A tryptophan sits in one of the helices of the binding site on this target, a TIR domain-containing protein from Mytilus coruscus. It belongs to a broad nonpolar surface formed by helices, strands and loops, and the design facing it is a 75-residue minibinder. Every structure and binding outcome described here is a computational prediction, and none comes from an experiment.

Target sequence: MRRMYRHYRKLQDETTSYEFDAFVVYSSNDTTLVKDTLVQFLEKDNDFKLCLHQRDFRAGENIVDNIIDAICKSREVVIVITQEYLDSQWGKFEIDMSRMQLHQRNKNMLILIMLEDISYQRMPDSLKHIWQGIICLEIDENLFQLNIIDQNSMFGKRLFESLKT

Starting binder: GDEKKKEKILEVLRQVIIILLAIMAFMDDDDDEEKIIENAKELAEKLAEKNGLDSDEDVEEVLEAVLKIRKKKKQ

Predicted complex (target, then binder):
Amino acid sequence: MRRMYRHYRKLQDETTSYEFDAFVVYSSNDTTLVKDTLVQFLEKDNDFKLCLHQRDFRAGENIVDNIIDAICKSREVVIVITQEYLDSQWGKFEIDMSRMQLHQRNKNMLILIMLEDISYQRMPDSLKHIWQGIICLEIDENLFQLNIIDQNSMFGKRLFESLKT
Amino acid sequence: GDEKKKEKILEVLRQVIIILLAIMAFMDDDDDEEKIIENAKELAEKLAEKNGLDSDEDVEEVLEAVLKIRKKKKQ
Repeated sequence: MRRMYRHYRKLQDETTSYEFDAFVVYSSNDTTLVKDTLVQFLEKDNDFKLCLHQRDFRAGENIVDNIIDAICKSREVVIVITQEYLDSQWGKFEIDMSRMQLHQRNKNMLILIMLEDISYQRMPDSLKHIWQGIICLEIDENLFQLNIIDQNSMFGKRLFESLKT
Repeated sequence: GDEKKKEKILEVLRQVIIILLAIMAFMDDDDDEEKIIENAKELAEKLAEKNGLDSDEDVEEVLEAVLKIRKKKKQ
């Protein structure tokens, strides 16, 4: 009777539908850096729940299925990218995003963390096309060299605010 | 109608972009372009299905929007 309807509403609580606050995407070459900086700052210092492929992906499953699951279960997507990856992979194919002039961030918001200083002129045209629909944070080179993210730094404050509900 | 379908297609395209950026981060080292494109096709098909775009024509529209550059952009 009314008891079943109340249980249904509890299961549909939008604020609890995400298992993770963020799915953090990074190259295996950056594993130690991401763990020592982003994971330390976001999980240990600030209690965000992170999805990480090396920890949370199921071995033996298709990588695309794991990525879809992670994105669906996460409130935000944080991508850690270097300029070399952008120049290499983005040069192989280019996505025409002219039909997606308006961003549509109803469920997942993309946060791009650049490990290097990337000027706007060097950014691929397709990424420039969607730039206004994404938050882009550049890690401070001094923090990067110290392997820490300071809560009081501009980068730390911006990163925390980008993930805070 | 057509407005609902267009909205679903745009949502699928947005998700595909996010996941392609993720694929680029994970598969850059040893993967060639063909494998990246095949993963993008599989992704587009799965996301279209999840968003209620299960006709072949709707999936092809998503694939065409995502993949038209695979023929052009070779270094």

At the start, the binder's first helix lays I17, I18, I19, L21, A22, M24 and F26 along that surface, with L21 and M24 meeting the tryptophan, target W90. The second helix adds a salt bridge from binder K46 to target D65. Each mutant is built on the running best and compared with it.

## Mutant 1: L10→Q and A25→L

Given L10→Q and A25→L, the mutant is expected to surpass the starting design in binding the target. Binder L10 only grazes target R99, whereas Q10 hydrogen-bonds to the R99 backbone and to Q104 and rests against M100. Binder A25 scarcely reaches the target, while L25 settles against target V25, I81 and Y85. The new hydrogen bonds or the better-filled space could each explain the gain. Both replacements carry forward.

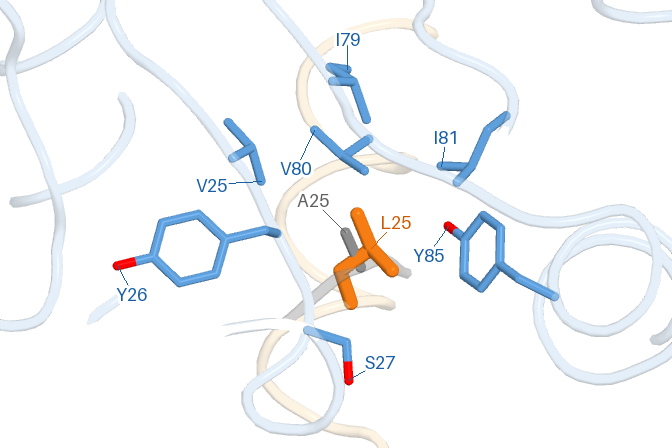
A25→L near target V25, I81 and Y85, with the old side chain gray, the new one orange and target residues blue. Throughout, dashed lines are the polar contacts of just the one model drawn; the text counts only contacts that most of the models share.

## Mutant 2: D54→Q

Against the target, the D54→Q mutant is predicted to perform on par with the running best. Neither side chain makes lasting contact from this binder loop, which probably explains why removing the charge matters little. D54 stays.

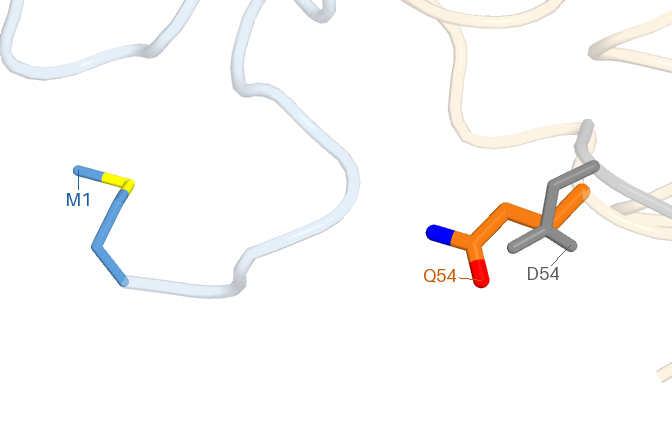
D54→Q, shown with target M1.

## Mutant 3: I17→Q and K46→D

Where I17→Q and K46→D are made, predicted affinity slips. Binder I17 nestles among target W90, M97 and I130. In a shifted pose, Q17 touches M97 and M100 and hydrogen-bonds to the D96 backbone. Binder D46 loses the lysine's salt bridge to target D65 and its contact with I68. An amide among nonpolar neighbors and a reversed charge are both plausible costs, and neither replacement is kept.

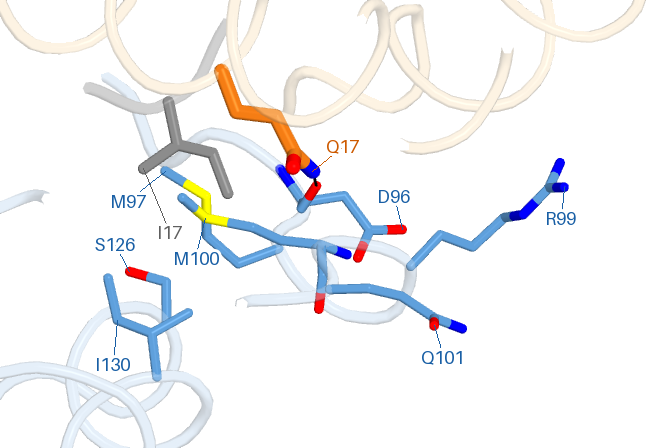
I17→Q among target D96, M97, M100 and I130.

## Mutant 4: D31→V and A65→L

When D31→V and A65→L are introduced, the modelled complex is about as tight as before. Binder position 31, in a loop, has no stable contact either way. In the third helix, A65 skims target R99, and L65 merely skims I95, D96 and M100. The added bulk apparently finds no snug fit, and the running best stands.

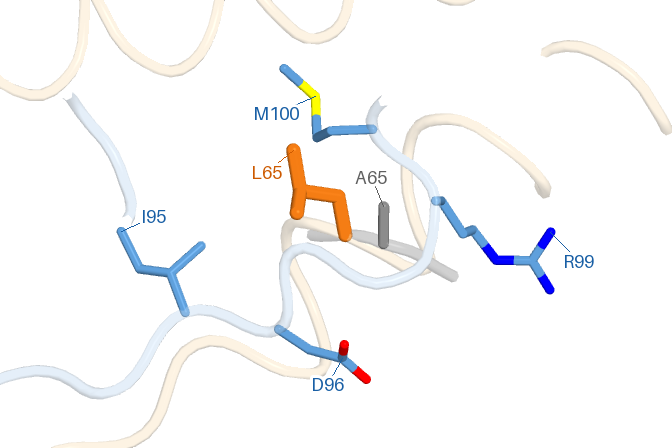
A65→L beside target I95, D96, R99 and M100.

## Mutant 5: F26→I

F26→I is expected to strengthen the complex with the target. Binder F26 lies against target F23, V25, H53, F57, I63 and I67, and isoleucine retains V25, H53, F57 and I67. Elsewhere, binder L21 gains target I81 and binder I17 gains S126, though some other contacts lapse. The smaller, branched side chain may let the helix seat better. I26 carries forward.

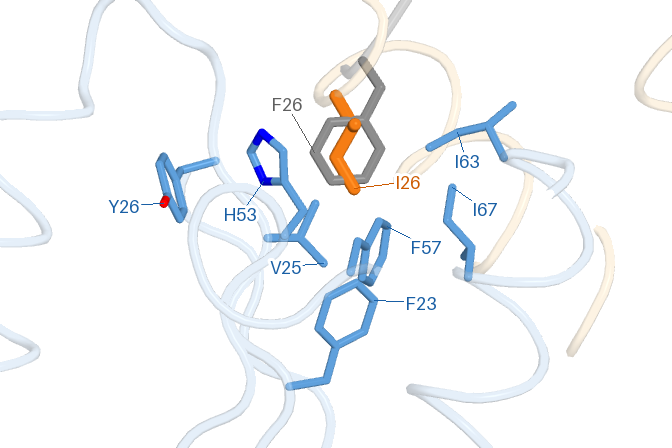
F26→I among target F23, V25, H53, F57 and I67.

## Mutant 6: V66→L and R70→L

Given V66→L and R70→L, the mutant is expected to roughly equal the running best. Binder position 66 stays out of steady contact. Binder R70 has a salt bridge and a backbone hydrogen bond to target E94, which L70 trades for nonpolar contact with F93 and I95. The exchange may simply balance out, and neither replacement is adopted.

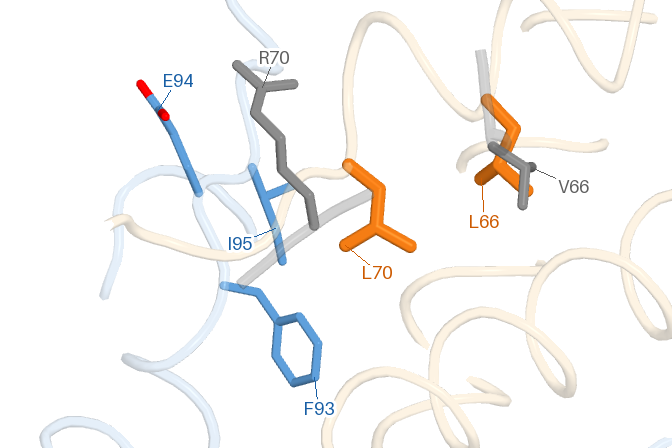
R70→L and V66→L near target F93, E94 and I95, with the old binder laid onto the new pose.

## Mutant 7: D30→S and K46→L

The mutant carrying D30→S and K46→L is predicted to perform far worse than the running best. Beforehand, binder D30 hydrogen-bonds to target Q89, while binder K46 pairs with D65 and leans on I68. The mutant cannot be placed reliably on the target, so its contacts are unknown. Losing either polar interaction could be responsible, and both replacements are dropped.

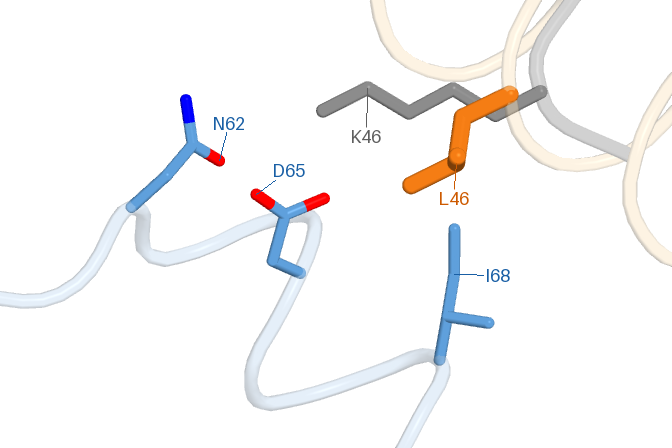
K46→L near target N62, D65 and I68, with the mutant laid onto the earlier design's pose.

## Mutant 8: R70→K

Where R70→K is made, computed affinity is essentially preserved. Binder K70 keeps the backbone hydrogen bond to target E94 but loses the salt bridge, which suggests that this charge pair contributes little. The running best is unchanged.

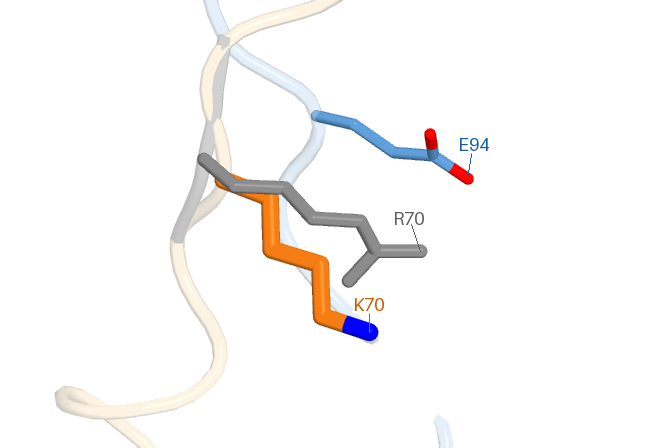
R70→K beside target E94.

## Mutant 9: I23→L and R70→K

When I23→L and R70→K are introduced, the predicted complex is tighter. Binder I23 touches target I67, and L23 reaches I63 as well. Binder K70 again holds target E94 through its backbone. Since R70→K alone is neutral, the gain points to the leucine, whose branch lies farther from the backbone and may suit this patch better. Both replacements carry forward.

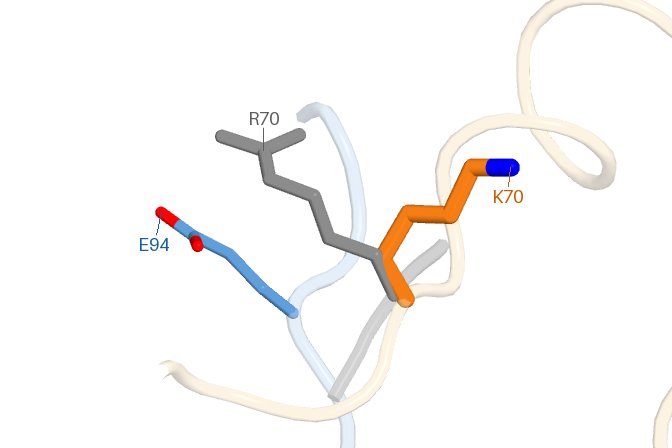
R70→K, shown with target E94.

## Mutant 10: L13→M and E61→W

Together, L13→M and E61→W are expected to leave binding about unchanged. Binder M13 lies against target R99 and M100, just as leucine does. Binder W61 rests on R99 where glutamate forms a salt bridge, so one kind of contact may substitute for the other. Neither replacement is kept.

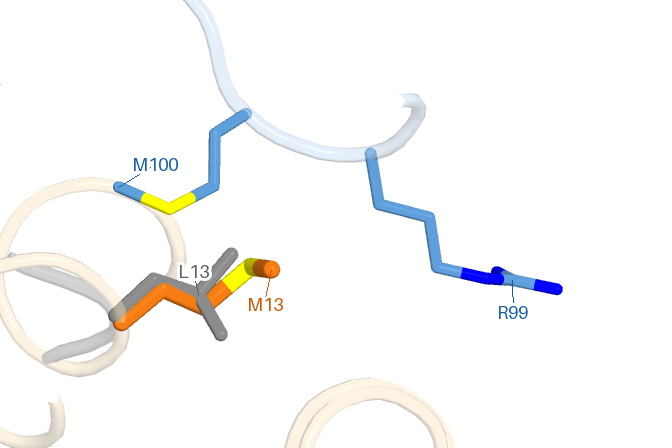
L13→M beside target R99 and M100.

## Mutant 11: I9→F and L47→V

Given I9→F and L47→V, the mutant is expected to bind better than the running best. Binder I9 has no lasting contact, but F9 reaches target R99. Binder V47 gives up the leucine's faint touch on target I68. An aromatic ring against arginine is often favorable and may explain the gain, although neither replacement is tested alone. Both carry forward.

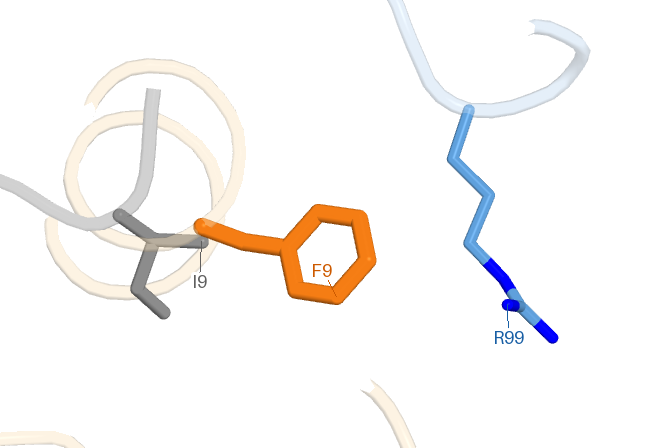
I9→F beside target R99.

## Mutant 12: L20→Q

The L20→Q mutant is predicted to perform worse than the running best. Binder L20 presses against target W90, whereas Q20 meets I95 and the pose shifts. Binder I17 loses W90 too. The likely lesson is that a polar amide is a poor substitute for leucine against the tryptophan's broad ring. L20 stays.

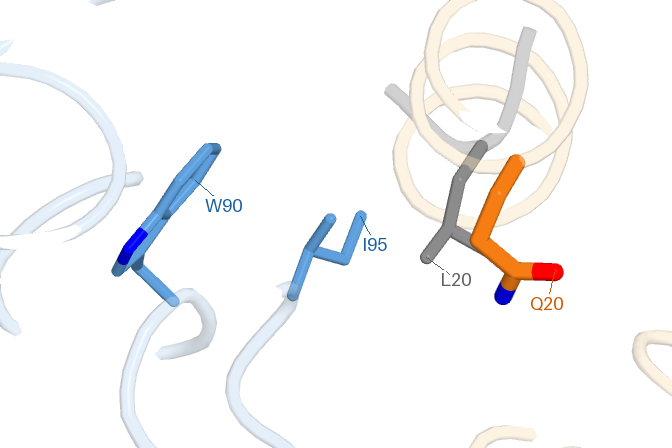
L20→Q near target W90 and I95.

## Mutant 13: L20→Q and I69→M

Where L20→Q and I69→M are made, predicted affinity falls sharply. Binder Q20 again leaves target W90 for I95 in a shifted pose. Binder I69 has no steady partner in the running best, and M69 only brushes target K92 and E94. The drop exceeds that of L20→Q alone, suggesting an added cost from methionine that these light contacts do not explain. Both are discarded.

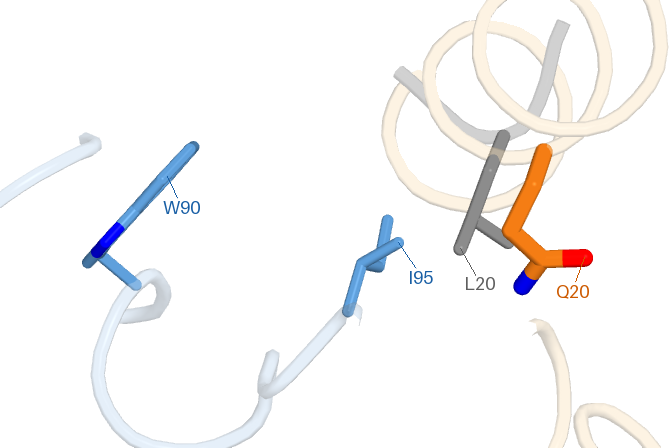
L20→Q, shown with target W90 and I95.

## Mutant 14: R14→I

When R14→I is introduced, modelled binding is little different. Binder R14 hydrogen-bonds to target H103 and lies along M109 and I130, but it also sits near the positive R105. I14 contacts M100, M109 and I130. Relief from charge repulsion may offset the lost hydrogen bond. R14 stays.

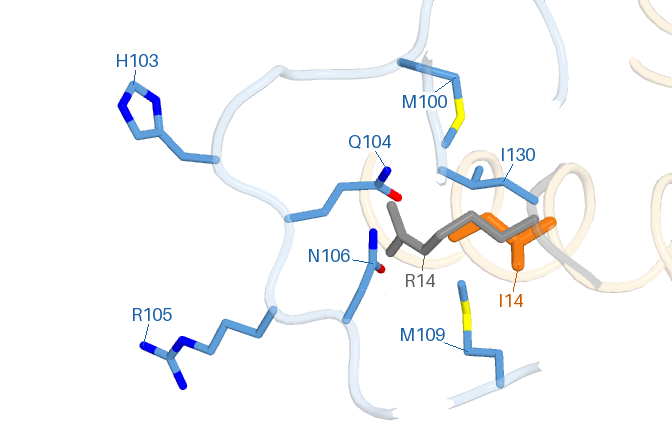
R14→I among target M100, H103, R105, M109 and I130.

## Mutant 15: K50→E and E61→K

The pair K50→E and E61→K is expected to weaken the complex. Binder K50 rests on target Y8, while E50 only grazes R6. Binder K61 loses the salt bridge to target R99 and, unlike the earlier tryptophan, offers no contact in return. Either charge reversal could be the cause, and neither is kept.

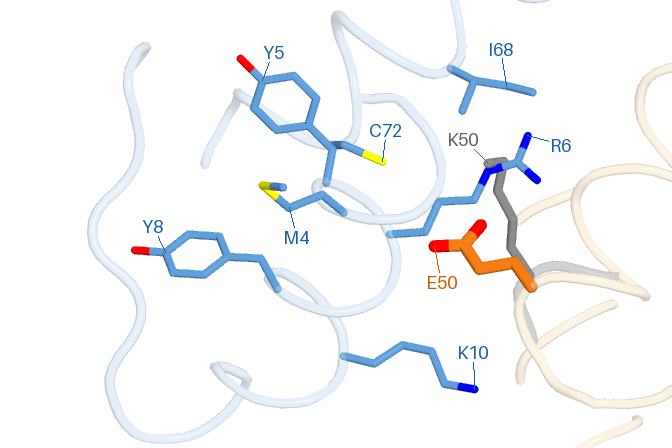
K50→E near target Y5, R6 and Y8.

## Mutant 16: M24→Q and V66→A

Given M24→Q and V66→A, the mutant is expected to fall far short of the running best. Binder M24 fits against target Q89, W90 and F93, and its backbone hydrogen-bonds to Y85. Q24 retains only F93. Binder V66 lightly touches target E94 and I95, whereas A66 makes a backbone hydrogen bond with D96. Lost packing around W90 is a plausible cause, though the two effects cannot be separated. Both replacements are dropped.

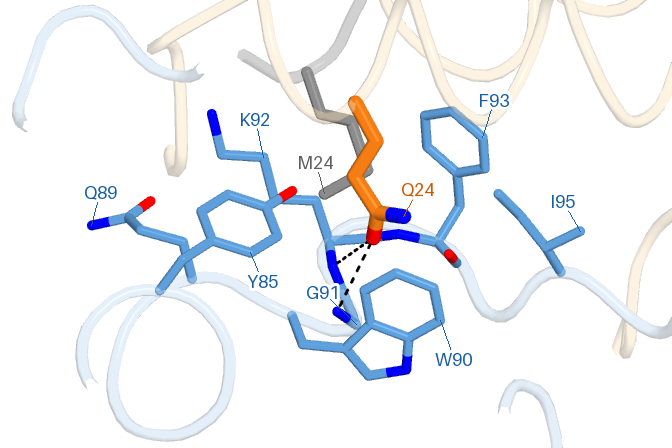
M24→Q among target Y85, Q89, W90 and F93.

## Mutant 17: L20→I and N39→H

Against the target, the mutant with L20→I and N39→H is predicted to perform worse than the running best. Binder I20 keeps target W90 and adds F93, while binder H39 keeps V64 and adds I63. The contacts do not explain the decline, a reminder that touching more residues need not mean fitting better. Neither replacement is adopted.

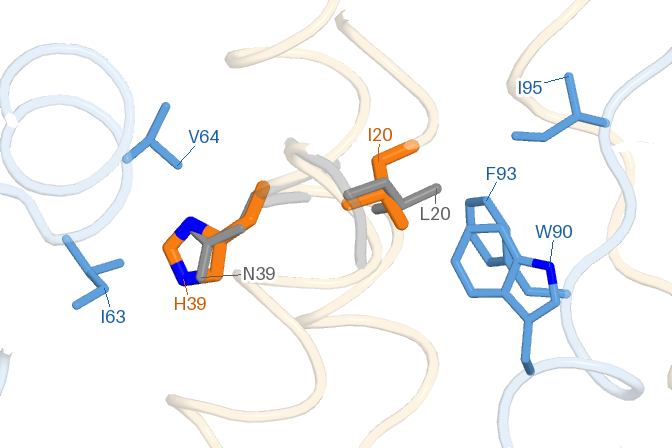
L20→I and N39→H with target I63, V64, W90 and F93.

## The overall best

The best design is mutant 11, which carries I9→F, L10→Q, I23→L, A25→L, F26→I, L47→V and R70→K. It is predicted to bind far better than the starting design, and its interface is modelled with confidence.

Final binder: GDEKKKEKFQEVLRQVIIILLALMLIMDDDDDEEKIIENAKELAEKVAEKNGLDSDEDVEEVLEAVLKIKKKKKQ

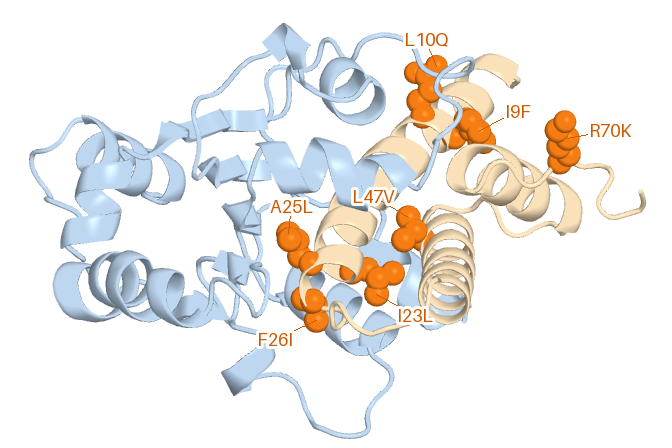
The whole final complex, with the target pale blue, the binder pale orange and side chains that differ from the start as orange spheres.

## What this target wants

The predictions favor a first helix with a well-fitted nonpolar face. Binder I17, L20, L21 and M24 gather around target W90, L25 reaches V25, I81 and Y85, and L23 and I26 cover I63 and I67. Shape appears to count, with leucine preferred to isoleucine at 23 and isoleucine to phenylalanine at 26.

Around that core, the favored design meets target R99 with an aromatic ring at binder position 9, a hydrogen-bonding glutamine at 10 and a glutamate at 61. It also keeps lysines at 46 and 50, facing target D65 and Y8 respectively. Binder positions 13, 14, 31, 54, 65 and 70 tolerate the alternatives tried.

The predictions argue against glutamine near target W90, directly at binder position 20 and through paired replacements at 17 and 24. Also on paired evidence, they disfavor giving up K46, reversing the charges at 50 and 61 together, and combining I20 with H39.